Student: The target is stringent starvation protein B from Alphaproteobacteria: MNKETKFLDYNILIRENLLNVVKQALNKASDYGLSDGHHFYITFLTKFKGNNLPVYLNKEYPDNMMIVIENEYWNLKVLENHFLVDLKFKGKIETLKIMFNSLLSFVDPSVSFNLNLDVIGQEKSKINKTKKIQQNQKAKLENKSNIIYFKPNKD

The starting design is a 78-residue minibinder: MRDFPFYNALDDDGKRGFRALVREFAQAKREGTFSFNDPVRGHYALMQRARPELSFAEIGRLFRAFMDDLRRGIRRAQ

Computed backbone of the complex, before any changes:
């Protein structure tokens, strides 16, 4: 019996499909490299179960972190629940494992594309989140943006 | 001067911090240890001091302007 999930939770379905957009963008970059000035700013929860980052990055960014995939990245690989990417920090190559469920935003500034992944998917994937983050993000995003939004049916 | 819009918006302490980042990363580039993601920490530190009301996501949106000025400063230091 599934007691954790409603029969139909459209916020979860929407978030999963939005994460598929991210997967396809990353797969295209993996297969063909970045072209036409495309680059990705990806923000994620640093201390999310399944993420694997150098310890010093978790110390410097205890809540969330942005990475830039543009000129210096290698071995980008997209898997079912995470992606792997090698990035340089202080002249040294580090392999990052980032769970798709930890993503907060995906941005391609070259075409003014912004994808907010936090607000839409939080009801199901938020088991241990604090309500402080949710209150601040939800209020700002519902009233002011060119970002594509999906509202819950309950409203 | 006018070619540095992110830098020009900083107060005097922020400008000193930014110039220190330029020197640090110009040296790192000469030594072959400069990495594209390295300035993210310095950017966050400057923004948390100058704009403590901003979220990480909002600070992140300013990163392009910061990096444009930083790279320009590094080129002038070469």
């Amino acid at each position: 019996m599934n007691k954790e999930t409603k029969f139909l939770d459209y916020n979860i379905l929407i978030r999963e499909n939005l994460l598929n957009v991210v997967k396809q963008a990353l797969n295209k970059a993996s297969d063909y490299g970045l072209s036409d000035g495309h680059h990705f700013y990806i923000t994620f929860l640093t201390k999310f179960k399944g993420n694997n980052l150098p310890v010093y990055l978790n110390k410097e960014y205890p809540d969330n972190m942005m990475i830039v995939i543009e000129n210096e990245y290698w071995n980008l690989k997209v898997l079912e629940n995470h992606f792997l990417v090698d990035l340089k920090f202080k002249g040294k190559i580090e392999t990052l494992k980032i769970m798709f469920n930890s993503l907060l935003s995906f941005v391609d500034p070259s075409v003014s594309f912004n994808l907010n992944l936090d607000v839409i998917g939080q009801e199901k994937s938020k088991i241990n989140k604090t309500k402080k983050i949710q209150q601040n993000q939800k209020a700002k995003l519902e009233n002011k943006s060119n970002i594509i939004y999906f509202k819950p049916n309950k409203d | 001067m006018r070619d540095f819009p992110f830098y020009n918006a900083l107060d005097d302490d922020g400008k000193r911090g930014f110039r220190a980042l330029v020197r640090e990363f110009a040296q790192a580039k000469r030594e072959g240890t400069f990495s594209f993601n390295d300035p993210v920490r310095g950017h966050y530190a400057l923004m948390q001091r100058a704009r403590p009301e901003l979220s990480f996501a909002e600070i992140g949106r300013l990163f392009r302007a910061f990096m444009d000025d930083l790279r320009r400063g590094i080129r002038r230091a070469q």

Where does it sit?

Tutor: It lies across several target strands and their adjoining loops. Binder residues 33 to 41, running from a loop into helix 3, meet target residues including Y61, V68, E72, F89 and K90. Binder helix 4 rests against the target's N64, M66 and V68. These structures and all the binding changes are computed, not measured.

Student: What does the binder mutation E58Q do?

Tutor: Predicted binding is improved, and this variant becomes the baseline. On helix 4, E58 only grazes the target's K140, and Q58 has no lasting target contact. The binder shifts position, but the local contacts don't explain the gain.

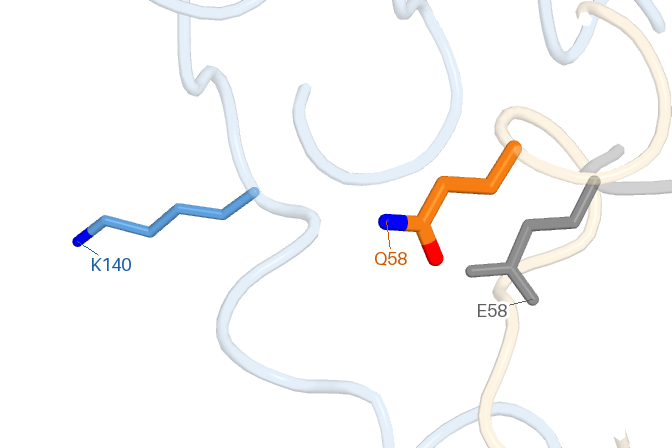
E58Q is shown near target K140, with the old side chain gray, the new one orange and target residues blue. In every panel, a dashed line is a polar contact in that particular model; the discussion ignores those that don't recur across predictions.

Student: What about T33Q+N37M+R41I+R64Q?

Tutor: Predicted binding is sharply reduced, with no reliable placement for the binder, so the baseline stays. In the baseline, these binder positions hydrogen-bond to the target's G91, V68, Y61 and Y41, respectively. N37 uses its side chain to reach the backbone of target V68, which methionine cannot do in the same way. That may matter, though the mutations aren't separated here.

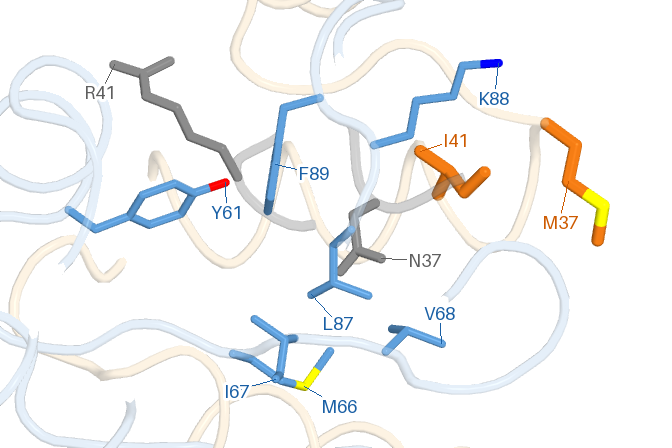
N37M and R41I are overlaid on the baseline pose near target Y61, V68 and F89.

Student: And T33Q+S35H+Y44L+E53L?

Tutor: This also leaves predicted binding greatly reduced and the pose uncertain. The binder's small S35 fits against target K88 and F89 while hydrogen-bonding to the backbone of K90 and G91, so histidine may be too bulky there. Binder Y44 touches target M66 in the baseline, while E53 has no steady partner. No single mutation can take the blame.

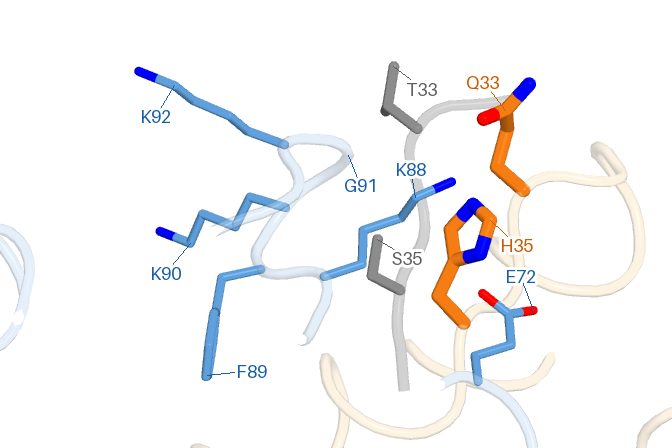
S35H and T33Q appear beside target K88, F89, K90 and G91.

Student: How does M1K+D38S+E53K+F56V fare?

Tutor: Predicted binding is much reduced, and no dependable complex emerges. Binder M1 and E53 make no regular target contact, so suspicion falls on the others. D38 lies against target F89 and K90 and bonds to the K90 backbone, while F56 covers target T43 and N64. Shorter side chains might fail to reach either patch.

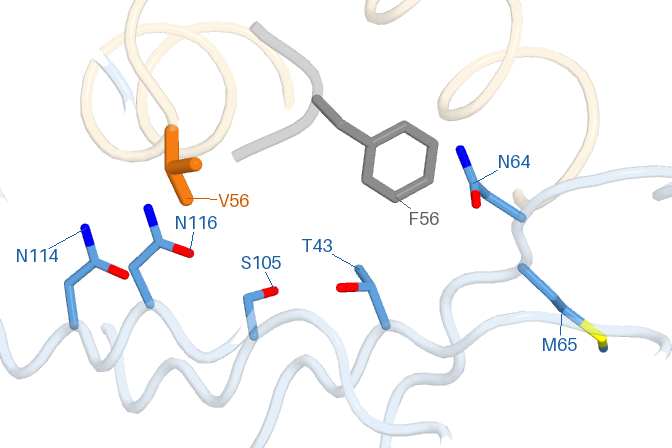
F56V is placed on the baseline pose near target T43, N64 and S105.

Student: What happens with M1Y+S35Y+F36N+R64S?

Tutor: There is a large reduction in predicted binding, without a trustworthy pose. Tyrosine could crowd the target loop that binder S35 bonds to. The variant also removes the F36 ring from target V68, E70 and E72, and shortens R64 beside target Y41. Any of these could contribute.

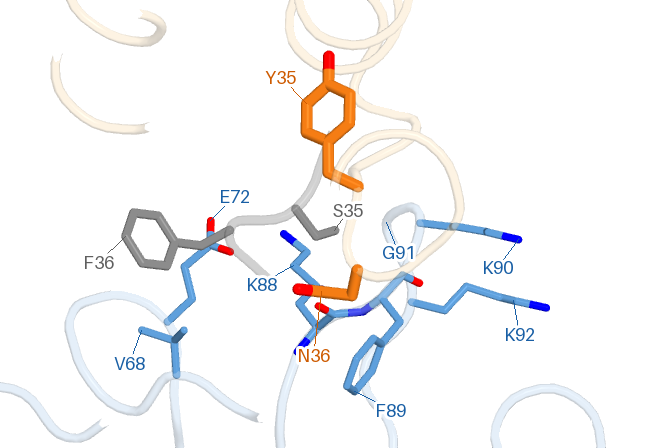
F36N and S35Y are overlaid on the baseline pose beside target V68, E72, F89 and K90.

Student: And D38E+Y44F+R61P+F63I?

Tutor: Predicted binding is strongly reduced, and the binder's position is unresolved. Glutamate lengthens the side chain that bonds to the target's K90 backbone, Y44F removes a hydroxyl near target M66, and F63I reshapes the packing against target Y41, M66 and V68. Binder R61 hardly meets the target, but proline there could disrupt helix 4. The causes remain entangled.

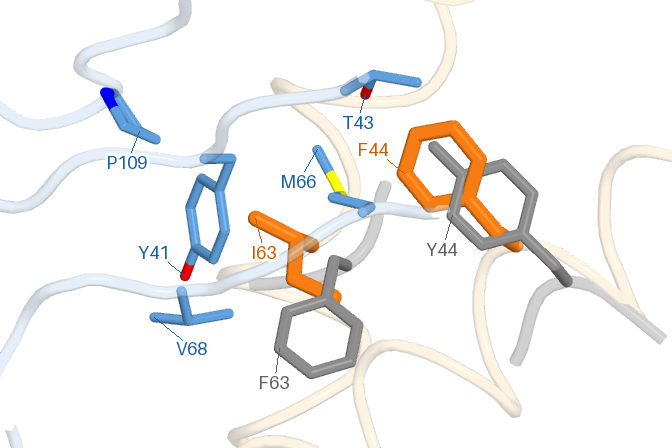
Y44F and F63I are shown with target Y41, M66 and V68.

Student: What does R64Q do alone?

Tutor: Predicted binding is reduced, so the baseline keeps arginine. Binder R64 has a backbone hydrogen bond to target Y41, and Q64 still hydrogen-bonds to that residue. The pose moves, however: binder R41 leaves target E60 and approaches the like-charged K90. That may outweigh new packing by binder V40 on target V68 and by F56 on target L104.

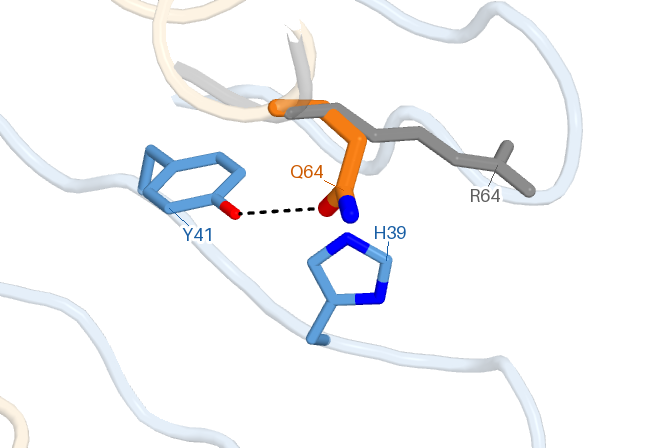
R64Q is shown near target H39 and Y41, with the old binder laid onto the new pose.

Student: What about F36Q+R41N+Y44L+R49K?

Tutor: Predicted binding is greatly improved, and all four mutations join E58Q in the baseline. Binder F36 lies against target V68, E70 and E72, with a backbone bond to E72. Q36 keeps that bond and the packing on V68 and E72, and adds hydrogen bonds to target E70 and the backbone of N71 and E72. An amide seems to suit this polar loop.

On helix 3, N41 gives up arginine's contact with target E60 and its backbone bond to Y61, but stays against Y61 and bonds to the target's M66 backbone. L44 touches target M65 as well as M66. Position 49 has no stable contact before or after.

Student: Can one mutation take the credit?

Tutor: No, because they arrive together and the pose shifts. Binder V40 gains target I67 and V68, and F56 gains L104, while binder N37 and F63 stop packing against V68. Y44L also appears in an earlier variant that fares badly, so it guarantees nothing.

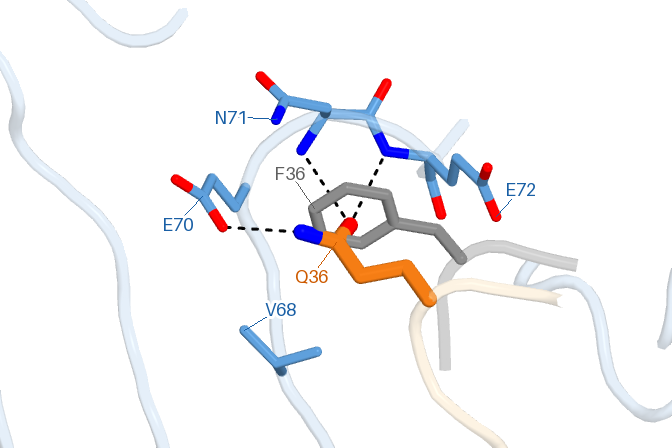
F36Q is shown with target V68, E70, N71 and E72.

Student: How does D38I compare with that baseline?

Tutor: Predicted binding is severely reduced, and the binder has no credible pose. Isoleucine cannot reproduce the D38 side chain's hydrogen bond to the target's K90 backbone, and its branched shape may fit poorly against F89 and K90. As a lone mutation, it shows that this position is sensitive.

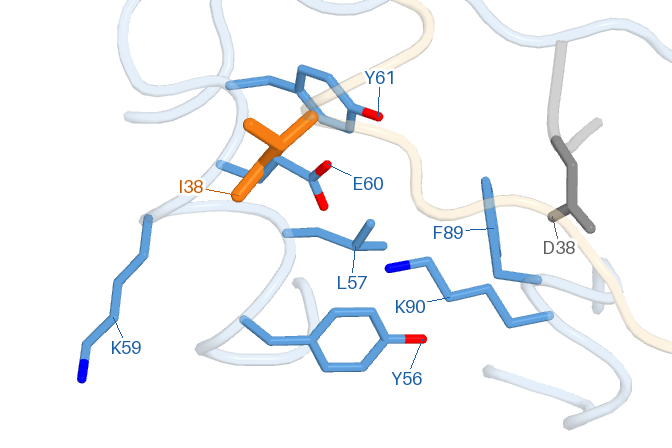
D38I is overlaid on the baseline pose near target Y61, F89 and K90.

Student: And Q36N+D38N+F56R+G60S?

Tutor: Again predicted binding is much reduced, with no reliable arrangement. Q36N shortens the amide reaching the target's E70 to E72 loop, and D38N removes a negative charge beside target K90. F56R puts a charge where the ring meets target T43, N64, L104 and D118, while G60S adds bulk near Y41 and M66 of the target. Their separate costs are unknown.

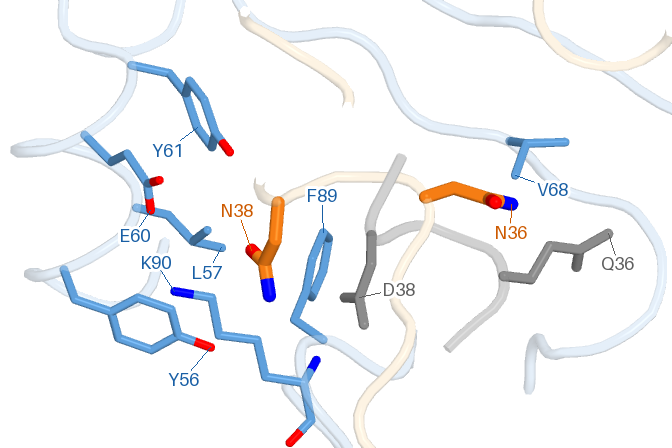
Q36N and D38N are placed on the baseline pose near target Y61, V68, F89 and K90.

Student: What does N37M do by itself?

Tutor: It leaves predicted binding greatly reduced and the placement uncertain. Binder N37 touches target F89 and hydrogen-bonds to the backbone of V68. Methionine offers a longer, hydrophobic chain with no amide, which suggests that packing cannot replace this short polar link to the strand.

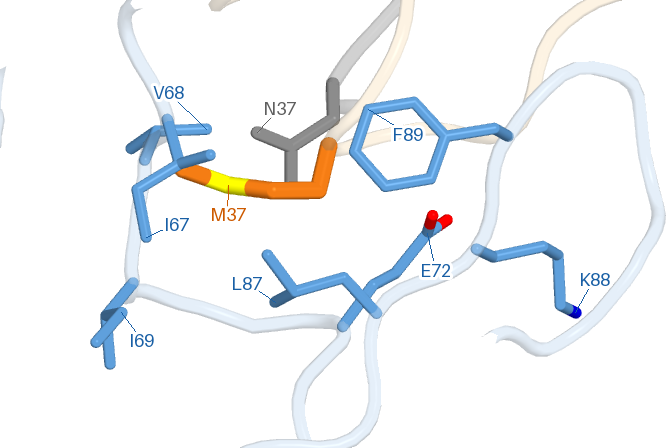
N37M is overlaid on the baseline pose among target I67, V68, L87 and F89.

Student: How about A9R+N37H+R51K+E53S?

Tutor: Predicted binding is sharply reduced, with no convincing complex. Of these binder positions, only 37 steadily contacts the target, making N37H the likeliest cause, though it isn't isolated. Histidine can form hydrogen bonds, but its ring may not match asparagine's geometry at target V68.

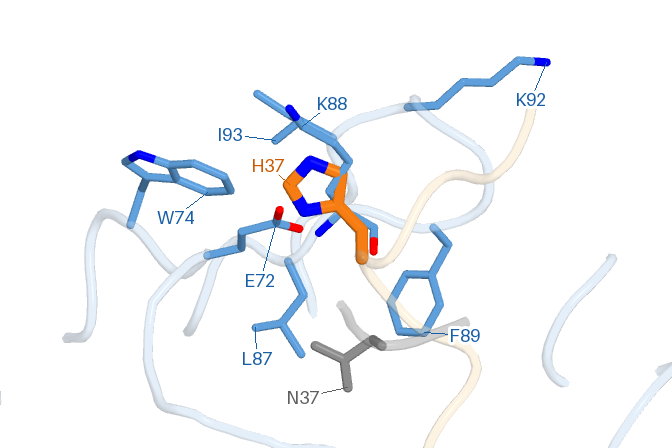
N37H is placed on the baseline pose near target E72, L87 and F89.

Student: What is the effect of F63A?

Tutor: Predicted binding is much improved, and F63A enters the baseline. Both phenylalanine and alanine touch target Y41, so the contact gains lie elsewhere. Binder V40 now meets target Y41, binder H43 meets M66, and binder F56 makes a backbone hydrogen bond to S105. Removing the ring plausibly lets helices 3 and 4 settle against the strands. The earlier F63I keeps more bulk and comes with other mutations, so it is no clean comparison.

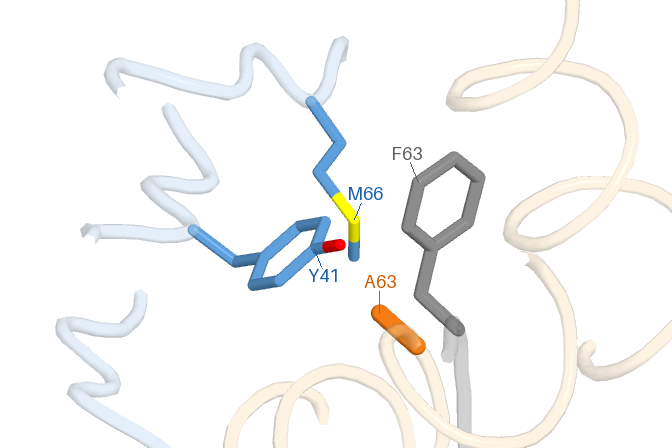
F63A is shown beside target Y41 and M66.

Student: And V40W?

Tutor: Predicted binding is reduced, so valine stays. Binder V40 nestles among target Y41, M66, I67 and V68, and tryptophan keeps all but I67. Although binder N37 picks up I67, D38 loses its packing on target F89, and binder Q48 and R64 lose hydrogen bonds to target N64 and H39. The large ring probably displaces its neighbors.

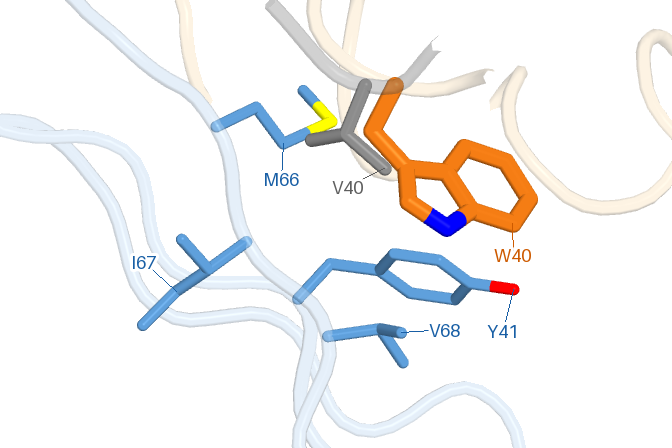
V40W is shown among target Y41, M66, I67 and V68.

Student: What does S35D do?

Tutor: Predicted binding is heavily reduced, and no pose can be trusted. In the baseline, S35 rests against target K88 and F89 and bonds to the G91 backbone. Aspartate is larger, is charged and lacks serine's hydrogen-bond donor. Close fit apparently matters more than any attraction to the nearby lysines.

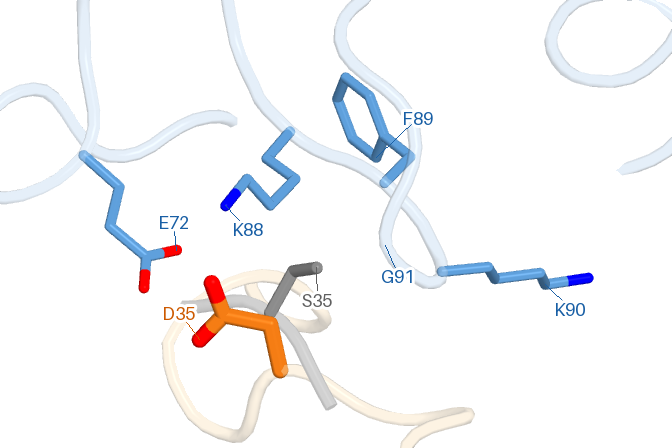
S35D is overlaid on the baseline pose beside target K88, F89, K90 and G91.

Student: What about N41E+H43E+E53D+R64P?

Tutor: Predicted binding is greatly reduced, and the pose shifts. Binder E41 loses asparagine's bond to the target's M66 backbone, E43 only brushes M66, and position 53 still has no steady partner. Binder P64 touches target Y41, V107 and P109, but forfeits arginine's hydrogen bond to H39 and salt bridge with E70, and may distort helix 4. Binder D38, Q48 and F56 lose contacts too. Gains such as a salt bridge from binder R71 to target E70 seem insufficient to compensate.

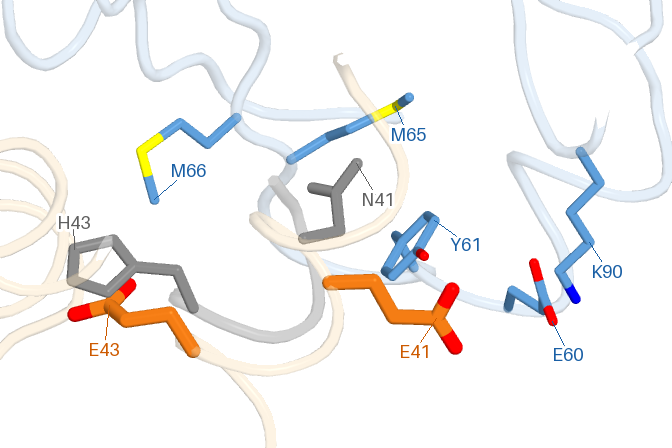
N41E and H43E are shown near target Y61, M65 and M66.

Student: Which design ranks best overall?

Tutor: The one carrying F36Q+R41N+Y44L+R49K+E58Q+F63A. Its predicted binding is greatly improved over the start, and its interface is modelled with confidence. Its sequence is: MRDFPFYNALDDDGKRGFRALVREFAQAKREGTFSQNDPVNGHLALMQKARPELSFAQIGRLARAFMDDLRRGIRRAQ

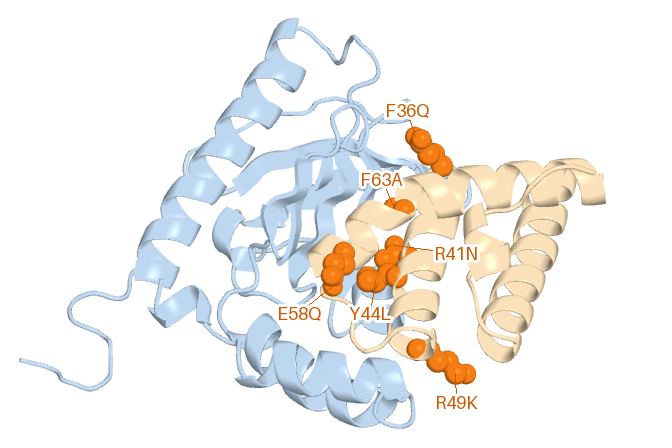
The final complex shows the target in pale blue and the binder in pale orange, with side chains that differ from the start as orange spheres.

Student: What does this target want from a binder?

Tutor: The predictions favor closely fitting polar side chains that bond to the target's backbone: binder S35 to G91, N37 to V68 and D38 to K90. Single mutations support each of these. Binder Q36 and N41 extend the pattern to the target's E70 to E72 loop and M66, though their benefit is seen only in combination.

Over the strands, the predictions favor modest hydrophobic side chains at binder V40 and L44, and a very small one at A63, around target Y41 and M66. The best design also retains the aromatic F56 against target T43 and L104, and the positive R64 beside target H39 and E70. They argue against bulk at binder positions 40 and 63, aspartate at 35, hydrophobic replacements at 37 and 38 and, less certainly, proline in helix 4.